# Designing a nanobody against a SUMO2-like protein

The target, a small ubiquitin-related modifier 2-like protein from Oleaceae: MAVNSNGKRPLEMPIDHPKIKLCIKTQDGDEVYYRVRRDRKIHSLLMAYCKEKNFEYEVMRFVYDGRRLDVKKTPDEIGMEDEDSIDAFTHGSGGGYLTMTLG

The starting nanobody: QVQLQESGGGLVQAGGSLRLSCKASGIAFSDYLVTWYRQAPGKERELVALILSDGSDGTVDSVKGRFTISRDNVQNTVYLEMNNLKPEDTAVYYCNAGLLDSTERYWGQGTQVTVSS

Folding the sequences together gives this model.
């Protein structure tokens, strides 16, 4: 039987979680490198990327490991590992990686 | 009134180091995306580094491994530690703060960094 009660212990949150290194790449080869909290939803990182690149977040598509990224999950929940990359696509190019045409 | 004040710029020899500071009043940096930009004469302002409210941070490829961004929530200050400076790092460096779900941004006045060969 596990005991789950906490006494008067101060709330201690591990703030030194190892970060993972991720890269976000656009179709034009532009890259930004991040050190990312493993326990925070990826959504905030993606919004920060868009804000600083002057992309409109709502029209962007993000792909990880060939699949559309679930932005409400953390890197740990997605199964991301150190040095992984996320591909960023603009509206109209995100209708499917294999269906994208030149032009 | 929100105010951002950059400091720590100056003239430094190539290979040297500088630490830029951006101190805020009127907002708590811990709640903001804080970004350093730079603008060299005749060039467009470009992203250098950023730090999110959760402590995640990012740098562009040209400064990766040389520049480090950090935040001190007690001092309400964000730092840009610049090492192994090169003449191409010469620019006015600007601090910016914004919320992810807003178009509103606050800018500092800029601080000049000059790297001589």
């Amino acid at each position: 039987m596990a005991v789950n009660s906490n006494g008067k212990r101060p709330l201690e949150m591990p703030i030194d979680h190892p970060k993972i290194k991720l890269c976000i790449k656009t179709q034009d080869g532009d890259e930004v490198y991040y050190r990312v909290r493993r326990d925070r939803k990826i959504h905030s990182l993606l919004m920060a990327y868009c804000k600083e690149k002057n992309f409109e977040y709502e029209v962007m598509r993000f792909v990880y490991d060939g699949r559309r990224l679930d932005v409400k999950k953390t890197p740990d929940e997605i199964g991301m590992e150190d040095e992984d990359s996320i591909d960023a696509f603009t509206h109209g190019s995100g209708g499917g990686y294999l269906t994208m045409t030149l032009g | 009134q929100v105010q951002l004040q950059e400091s720590g710029g100056g003239l430094v020899q190539a290979g040297g180091s500088l630490r830029l500071s951006c101190k805020a009043s009127g907002i708590a940096f811990s709640d903001y995306l804080v970004t350093w930009y730079r603008q060299a004469p005749g060039k467009e302002r470009e992203l250098v580094a950023l730090i999110l409210s959760d402590g995640s941070d990012g740098t562009v490829d040209s400064v990766k491994g040389r520049f480090t961004i950090s935040r001190d929530n007690v001092q309400n200050t964000v730092y840009l530690e610049m090492n192994n400076l090169k003449p191409e790092d010469t620019a006015v460096y600007y601090c910016n703060a914004g919320l992810l779900d807003s178009t509103e941004r606050y800018w500092g006045q800029g601080t000049q960094v000059t790297v001589s060969s």

The site spans a target helix (S44 to K53), neighbouring strands (K19, K21 and E31 to R37) and the loop residue R40. The binder's CDR2 runs along the strands, while CDR1 and CDR3 meet the helix. Numbering is sequential along each chain, without an antibody scheme.

All structures and binding effects here, however plausible, are computed rather than measured. Each variant carries mutations in the binder and is compared with the parent sequence, the best design up to that point.

## CDR1 and CDR3 at the helix

Does L99→Y in CDR3 improve recognition of the target? No, predicted recognition worsens sharply. L99 hydrogen-bonds through its backbone to target K51, whereas the variant has no reliable placement. Tyrosine offers the same backbone, so its bulky ring may be the difficulty.

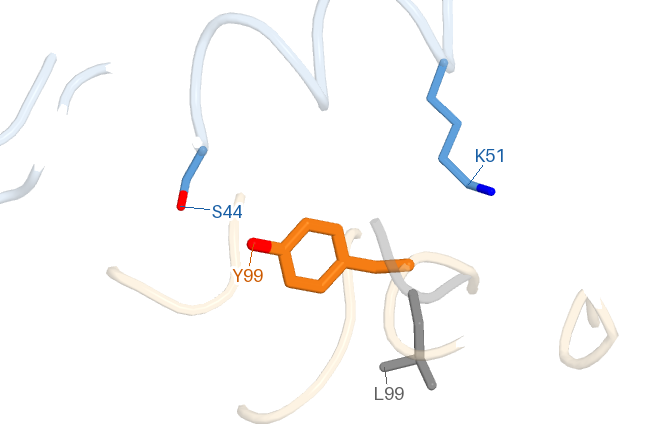
L99→Y laid onto the parent's pose near target S44 and K51, with the old side chain gray, the new one orange and target residues blue. Here and below, any dashes link polar atoms that lie close in one sampled model; a bond that most other predictions lack is treated as absent in the text.

Does pairing L33→Y with L100→N help or hurt? It hurts predicted binding badly. Binder L33 rests against target A48, K51 and E52, and binder L100 covers target S44, M47 and A48. With one enlarged and the other made polar, no convincing complex forms. Either change could spoil the fit against the helix.

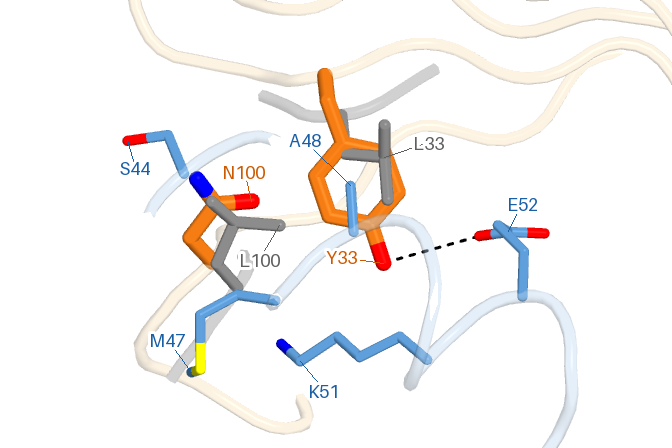
L33→Y and L100→N with target S44, M47, A48, K51 and E52.

## CDR2 along the strand

Would ordering L50→V with D57→Y give me a better binder than I have now? Yes, the prediction is a better binder. Binder Y57 gives up aspartate's salt bridges to target K19 and R35 but lies against both residues, keeping the backbone pairing with R35. An aromatic ring can suit their long, partly nonpolar side chains.

The shorter V50 keeps target E52 and loses target Y34, and binder G55 loses its backbone hydrogen bond to target K19. Neither mutation can be credited alone, and both enter the parent sequence.

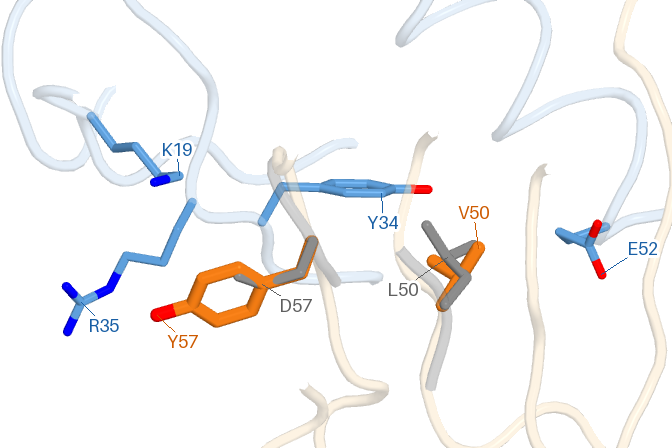
L50→V and D57→Y with target K19, Y34, R35 and E52.

Is binding preserved, improved or reduced following G58→V? It is greatly reduced in the prediction. Binder G58 only grazes target Y33 and Y34, but both its neighbours form backbone hydrogen bonds to that strand. Valine leaves the complex unresolved, perhaps because a side chain here pushes the paired backbones apart.

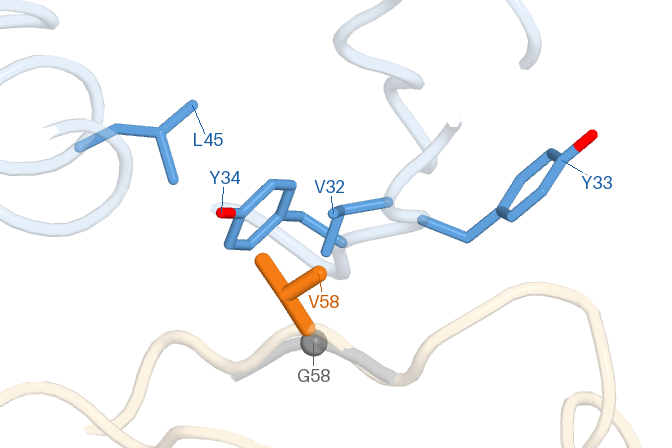
G58→V laid onto the parent's pose near target V32, Y33, Y34 and L45.

Do G58→I, L100→W and R105→Y together improve recognition? No, computed recognition is far poorer, with no dependable binding position. The variant adds bulk at the strand and at the helix. It also removes binder R105, which forms a salt bridge with target E52 and hydrogen-bonds to the backbone of target K51. These effects cannot be separated here.

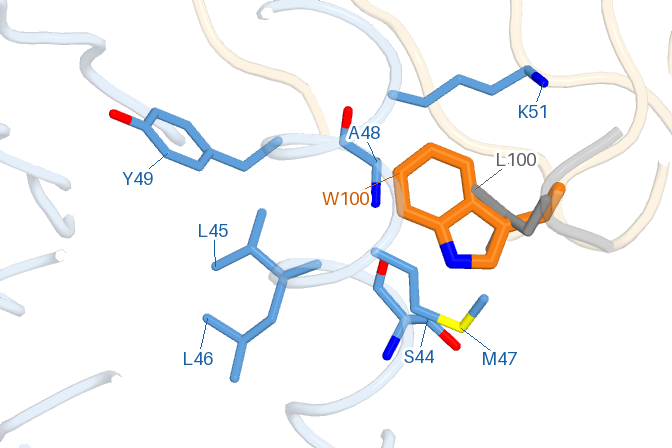
L100→W laid onto the parent's pose near target S44, M47, A48 and K51.

Does G58→I alone help or hurt? It is predicted to hurt severely. Glycine's light touch on target Y33 and Y34 again gives way to an uncertain placement. This mutation is enough for a large loss, so the previous variant says little about binder W100 or Y105.

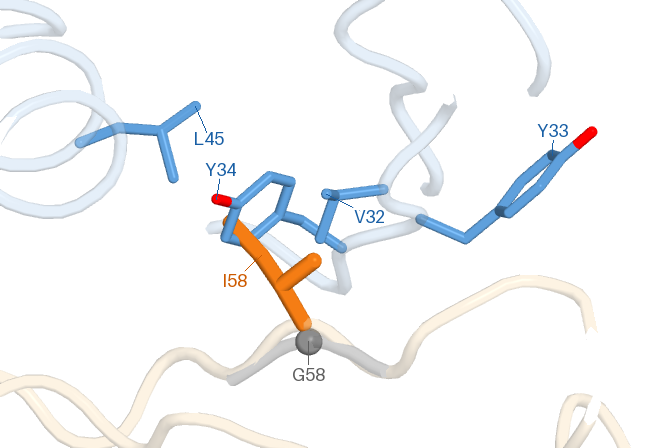
G58→I laid onto the parent's pose near target V32, Y33, Y34 and L45.

Would S56→F with G58→F give me a better binder? No, a much worse one is expected, and the model finds no trustworthy arrangement. Phenylalanine lacks the hydroxyl with which binder S56 can hydrogen-bond to the backbone of target R37. The second ring occupies the apparently cramped position 58, so either could be responsible.

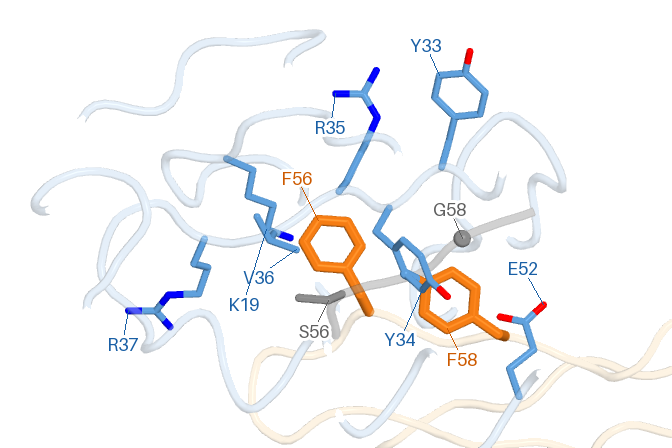
S56→F and G58→F with target residues including Y33, Y34, R35 and R37.

## Between strand and helix

Is binding preserved, improved or reduced following V50→M, S53→A and L99→R? Predicted binding is improved. Where binder V50 reaches only target E52, the longer, flexible methionine also meets Y34 and A48, linking strand and helix. Binder position 53 has no lasting contact before or after, and R99 keeps the backbone hydrogen bond to target K51. Methionine's reach is a plausible explanation, though it is not tested alone. All three mutations carry forward.

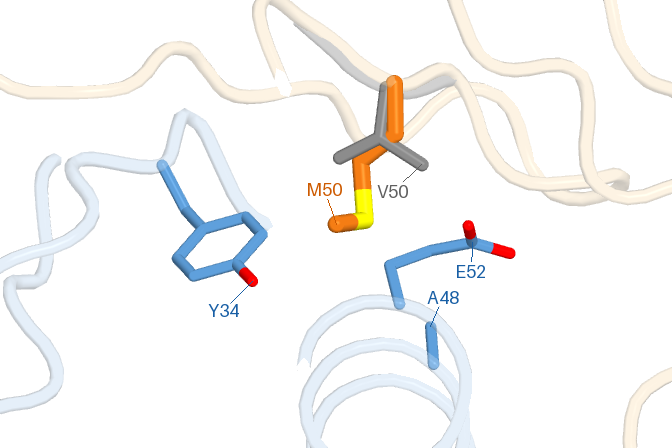
V50→M with target Y34, A48 and E52.

Does R99→W improve recognition? No, modelled recognition falls steeply. The binder's backbone hydrogen bond to target K51 survives, so the contacts do not explain the loss. Taken with the tyrosine result, it suggests that this CDR3 position tolerates leucine or arginine better than an aromatic ring.

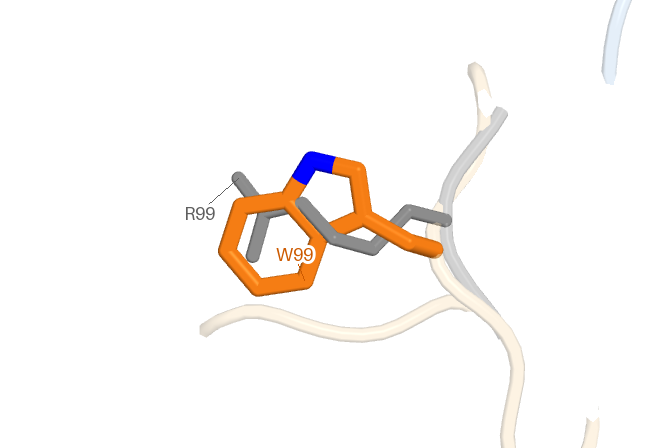
R99→W, with no target residue close enough to be drawn.

Does G58→V help or hurt in the updated parent sequence? It again hurts heavily in the prediction. Binder G58 still just brushes target Y33 and Y34, and valine yields no settled complex. The newer mutations evidently make no room for it.

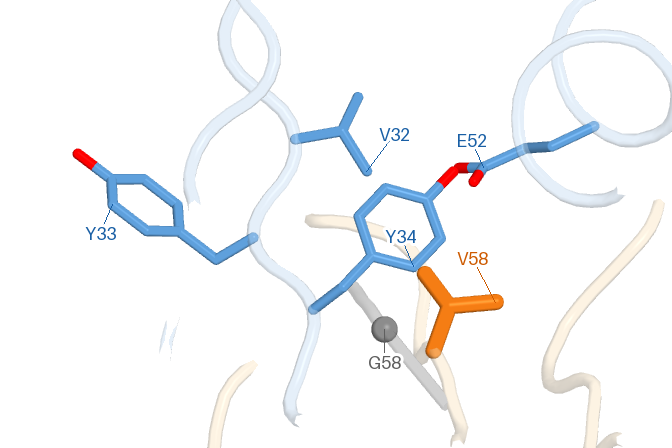
G58→V with target V32, Y33, Y34 and E52.

Would ordering L33→F give me a better binder? No, it is predicted to be far worse. Binder L33 fits against target A48, K51 and E52, while the phenylalanine variant cannot be placed with confidence. Both side chains are hydrophobic, which points to size or shape as the problem and fits the earlier loss involving tyrosine here.

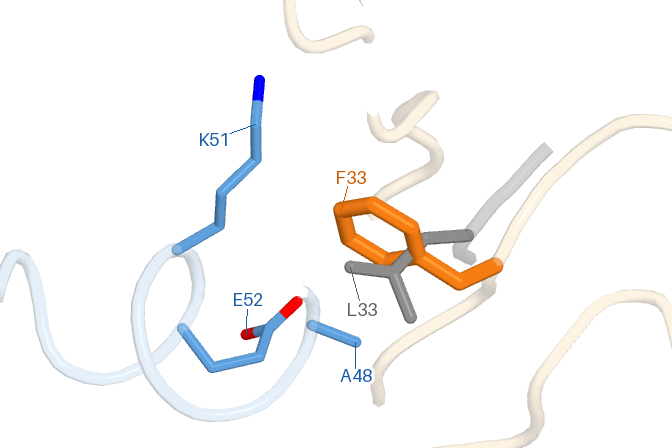
L33→F with target A48, K51 and E52.

Is binding preserved, improved or reduced following T35→K, L52→I and D101→E? Computed binding is strongly reduced, with no clear docking position. Binder T35 hydrogen-bonds to target E52, and lysine may be too long for that spot despite its complementary charge. Isoleucine reshapes the side chain that meets target S44 and A48, while binder D101 has no persistent contact to lose. The cause remains open.

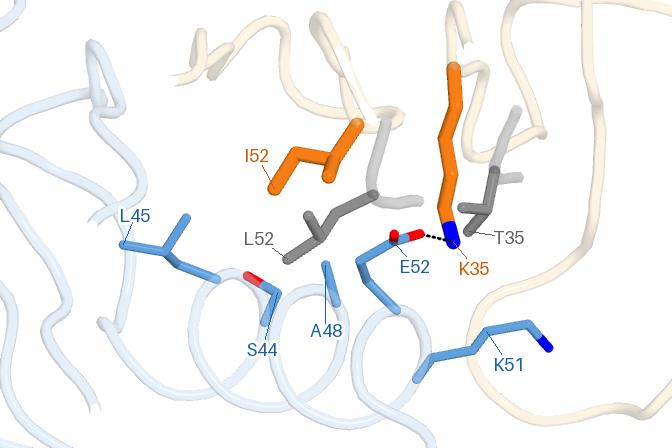
T35→K and L52→I with target S44, L45, A48, K51 and E52.

## CDR2 and its surroundings

Does T59→W improve recognition? Yes, predicted recognition improves. Binder T59 offers only backbone pairing with target Y33. Tryptophan keeps that pairing and spreads over target K21, Y33, Y34 and R35, where its broad ring probably suits the aromatic groups and long side chains.

Nearby, binder D61 gains a hydrogen bond to target Y33. Binder K64 comes close to the like-charged target K21, and binder L52 loses touch with target S44. The net gain belongs to this single mutation, which joins the parent sequence.

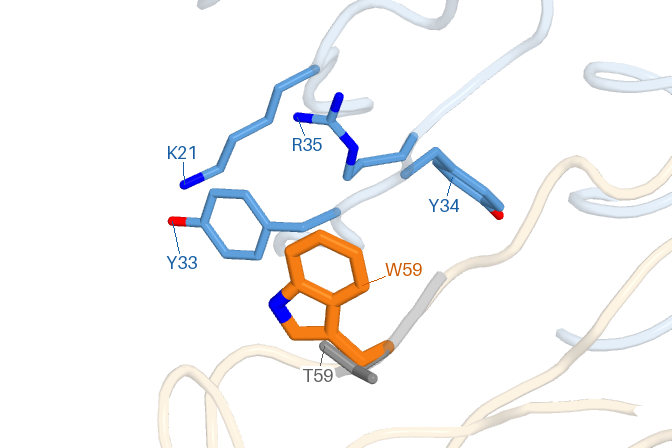
T59→W with target K21, Y33, Y34 and R35.

Does combining L52→Y with L100→W help or hurt? It hurts greatly, by prediction. Both binder leucines lie against target A48, and L100 also covers S44 and M47. No credible complex emerges with the larger rings, either or both of which may crowd the helix.

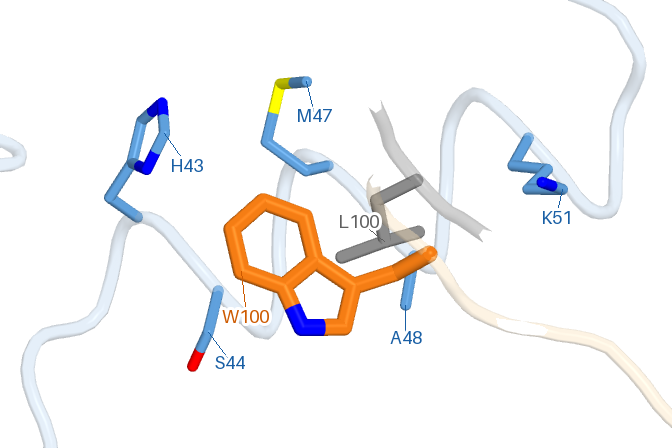
L100→W with target H43, S44, M47, A48 and K51.

Would M50→L, Y57→D and W59→T give me a better binder? No, restoring these starting residues is predicted to give a much worse one. Binder D57 recovers its salt bridges to target K19 and R35, binder G55 and L52 regain their lost contacts, and the backbone pairing holds. However, tryptophan's broad coverage disappears, binder position 50 loses target Y34, and binder D54 and R105 pack less against the target. Side-chain coverage of the strands seems to be worth more than the recovered salt bridges.

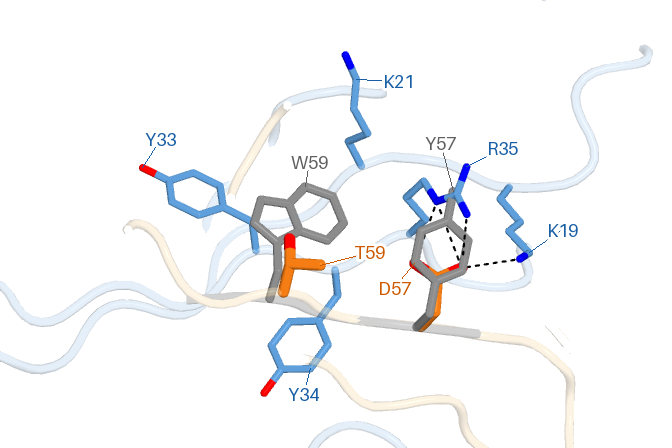
Y57→D and W59→T with target K19, K21, Y33, Y34 and R35.

Is binding preserved, improved or reduced following S56→W? It is markedly reduced in the model, which gives no firm placement. Binder S56 nestles against target V36 and hydrogen-bonds to the backbone of target R37. Tryptophan, like phenylalanine earlier, probably cannot fit there or replace that bond.

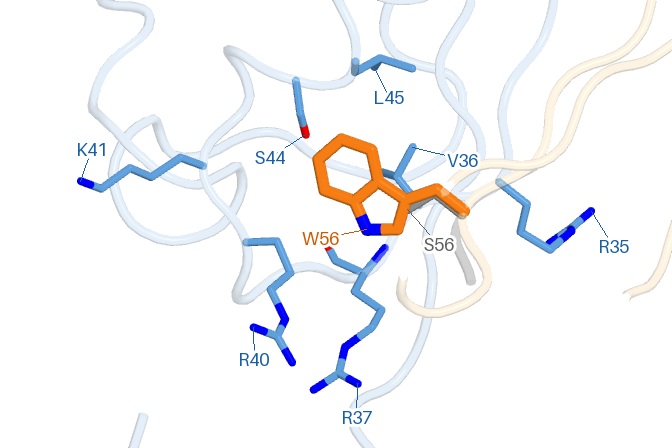
S56→W with target residues including R35, V36, R37 and R40.

## What this target wants from a binder

The best design carries L50→M, S53→A, D57→Y, T59→W and L99→R. It is predicted to bind far better than the starting nanobody, with a confidently modelled interface.

Its sequence: QVQLQESGGGLVQAGGSLRLSCKASGIAFSDYLVTWYRQAPGKERELVAMILADGSYGWVDSVKGRFTISRDNVQNTVYLEMNNLKPEDTAVYYCNAGRLDSTERYWGQGTQVTVSS

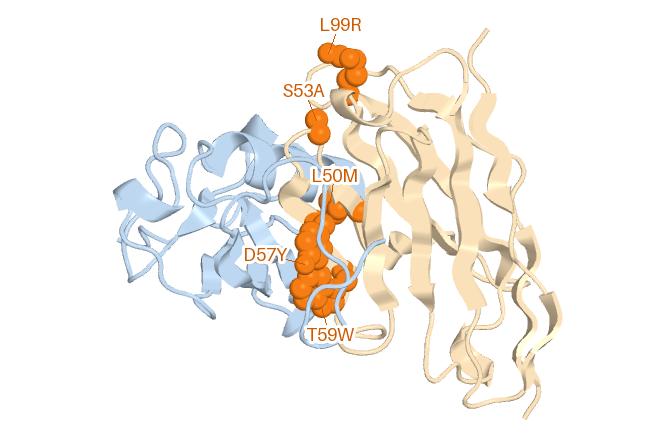
The whole final complex, with the target pale blue, the binder pale orange and side chains that differ from the start as orange spheres.

Along the strands, the predictions favor a CDR2 whose backbone pairs with target Y33 and R35, with aromatic side chains at binder positions 57 and 59 covering target K19, K21, Y33 and R35. W59 has the clearest support, since Y57 is never tested alone. Beside these rings, they favor a small, hydrogen-bonding serine at binder position 56 and glycine at 58.

At the helix, they favor aliphatic side chains: leucines at binder positions 33, 52 and 100 around target A48, and methionine at 50 reaching target Y34 and E52. The best design also keeps binder T35, Y37 and R105 as polar partners for target E52, and backbone hydrogen bonds from binder R99 and S102 to target K51, though these interactions are not tested individually.

The predictions argue against replacing binder G58 with larger residues and against aromatic rings at binder positions 33, 56 and 99. Rings at 52 and 100 are also suspect, but appear only alongside other mutations.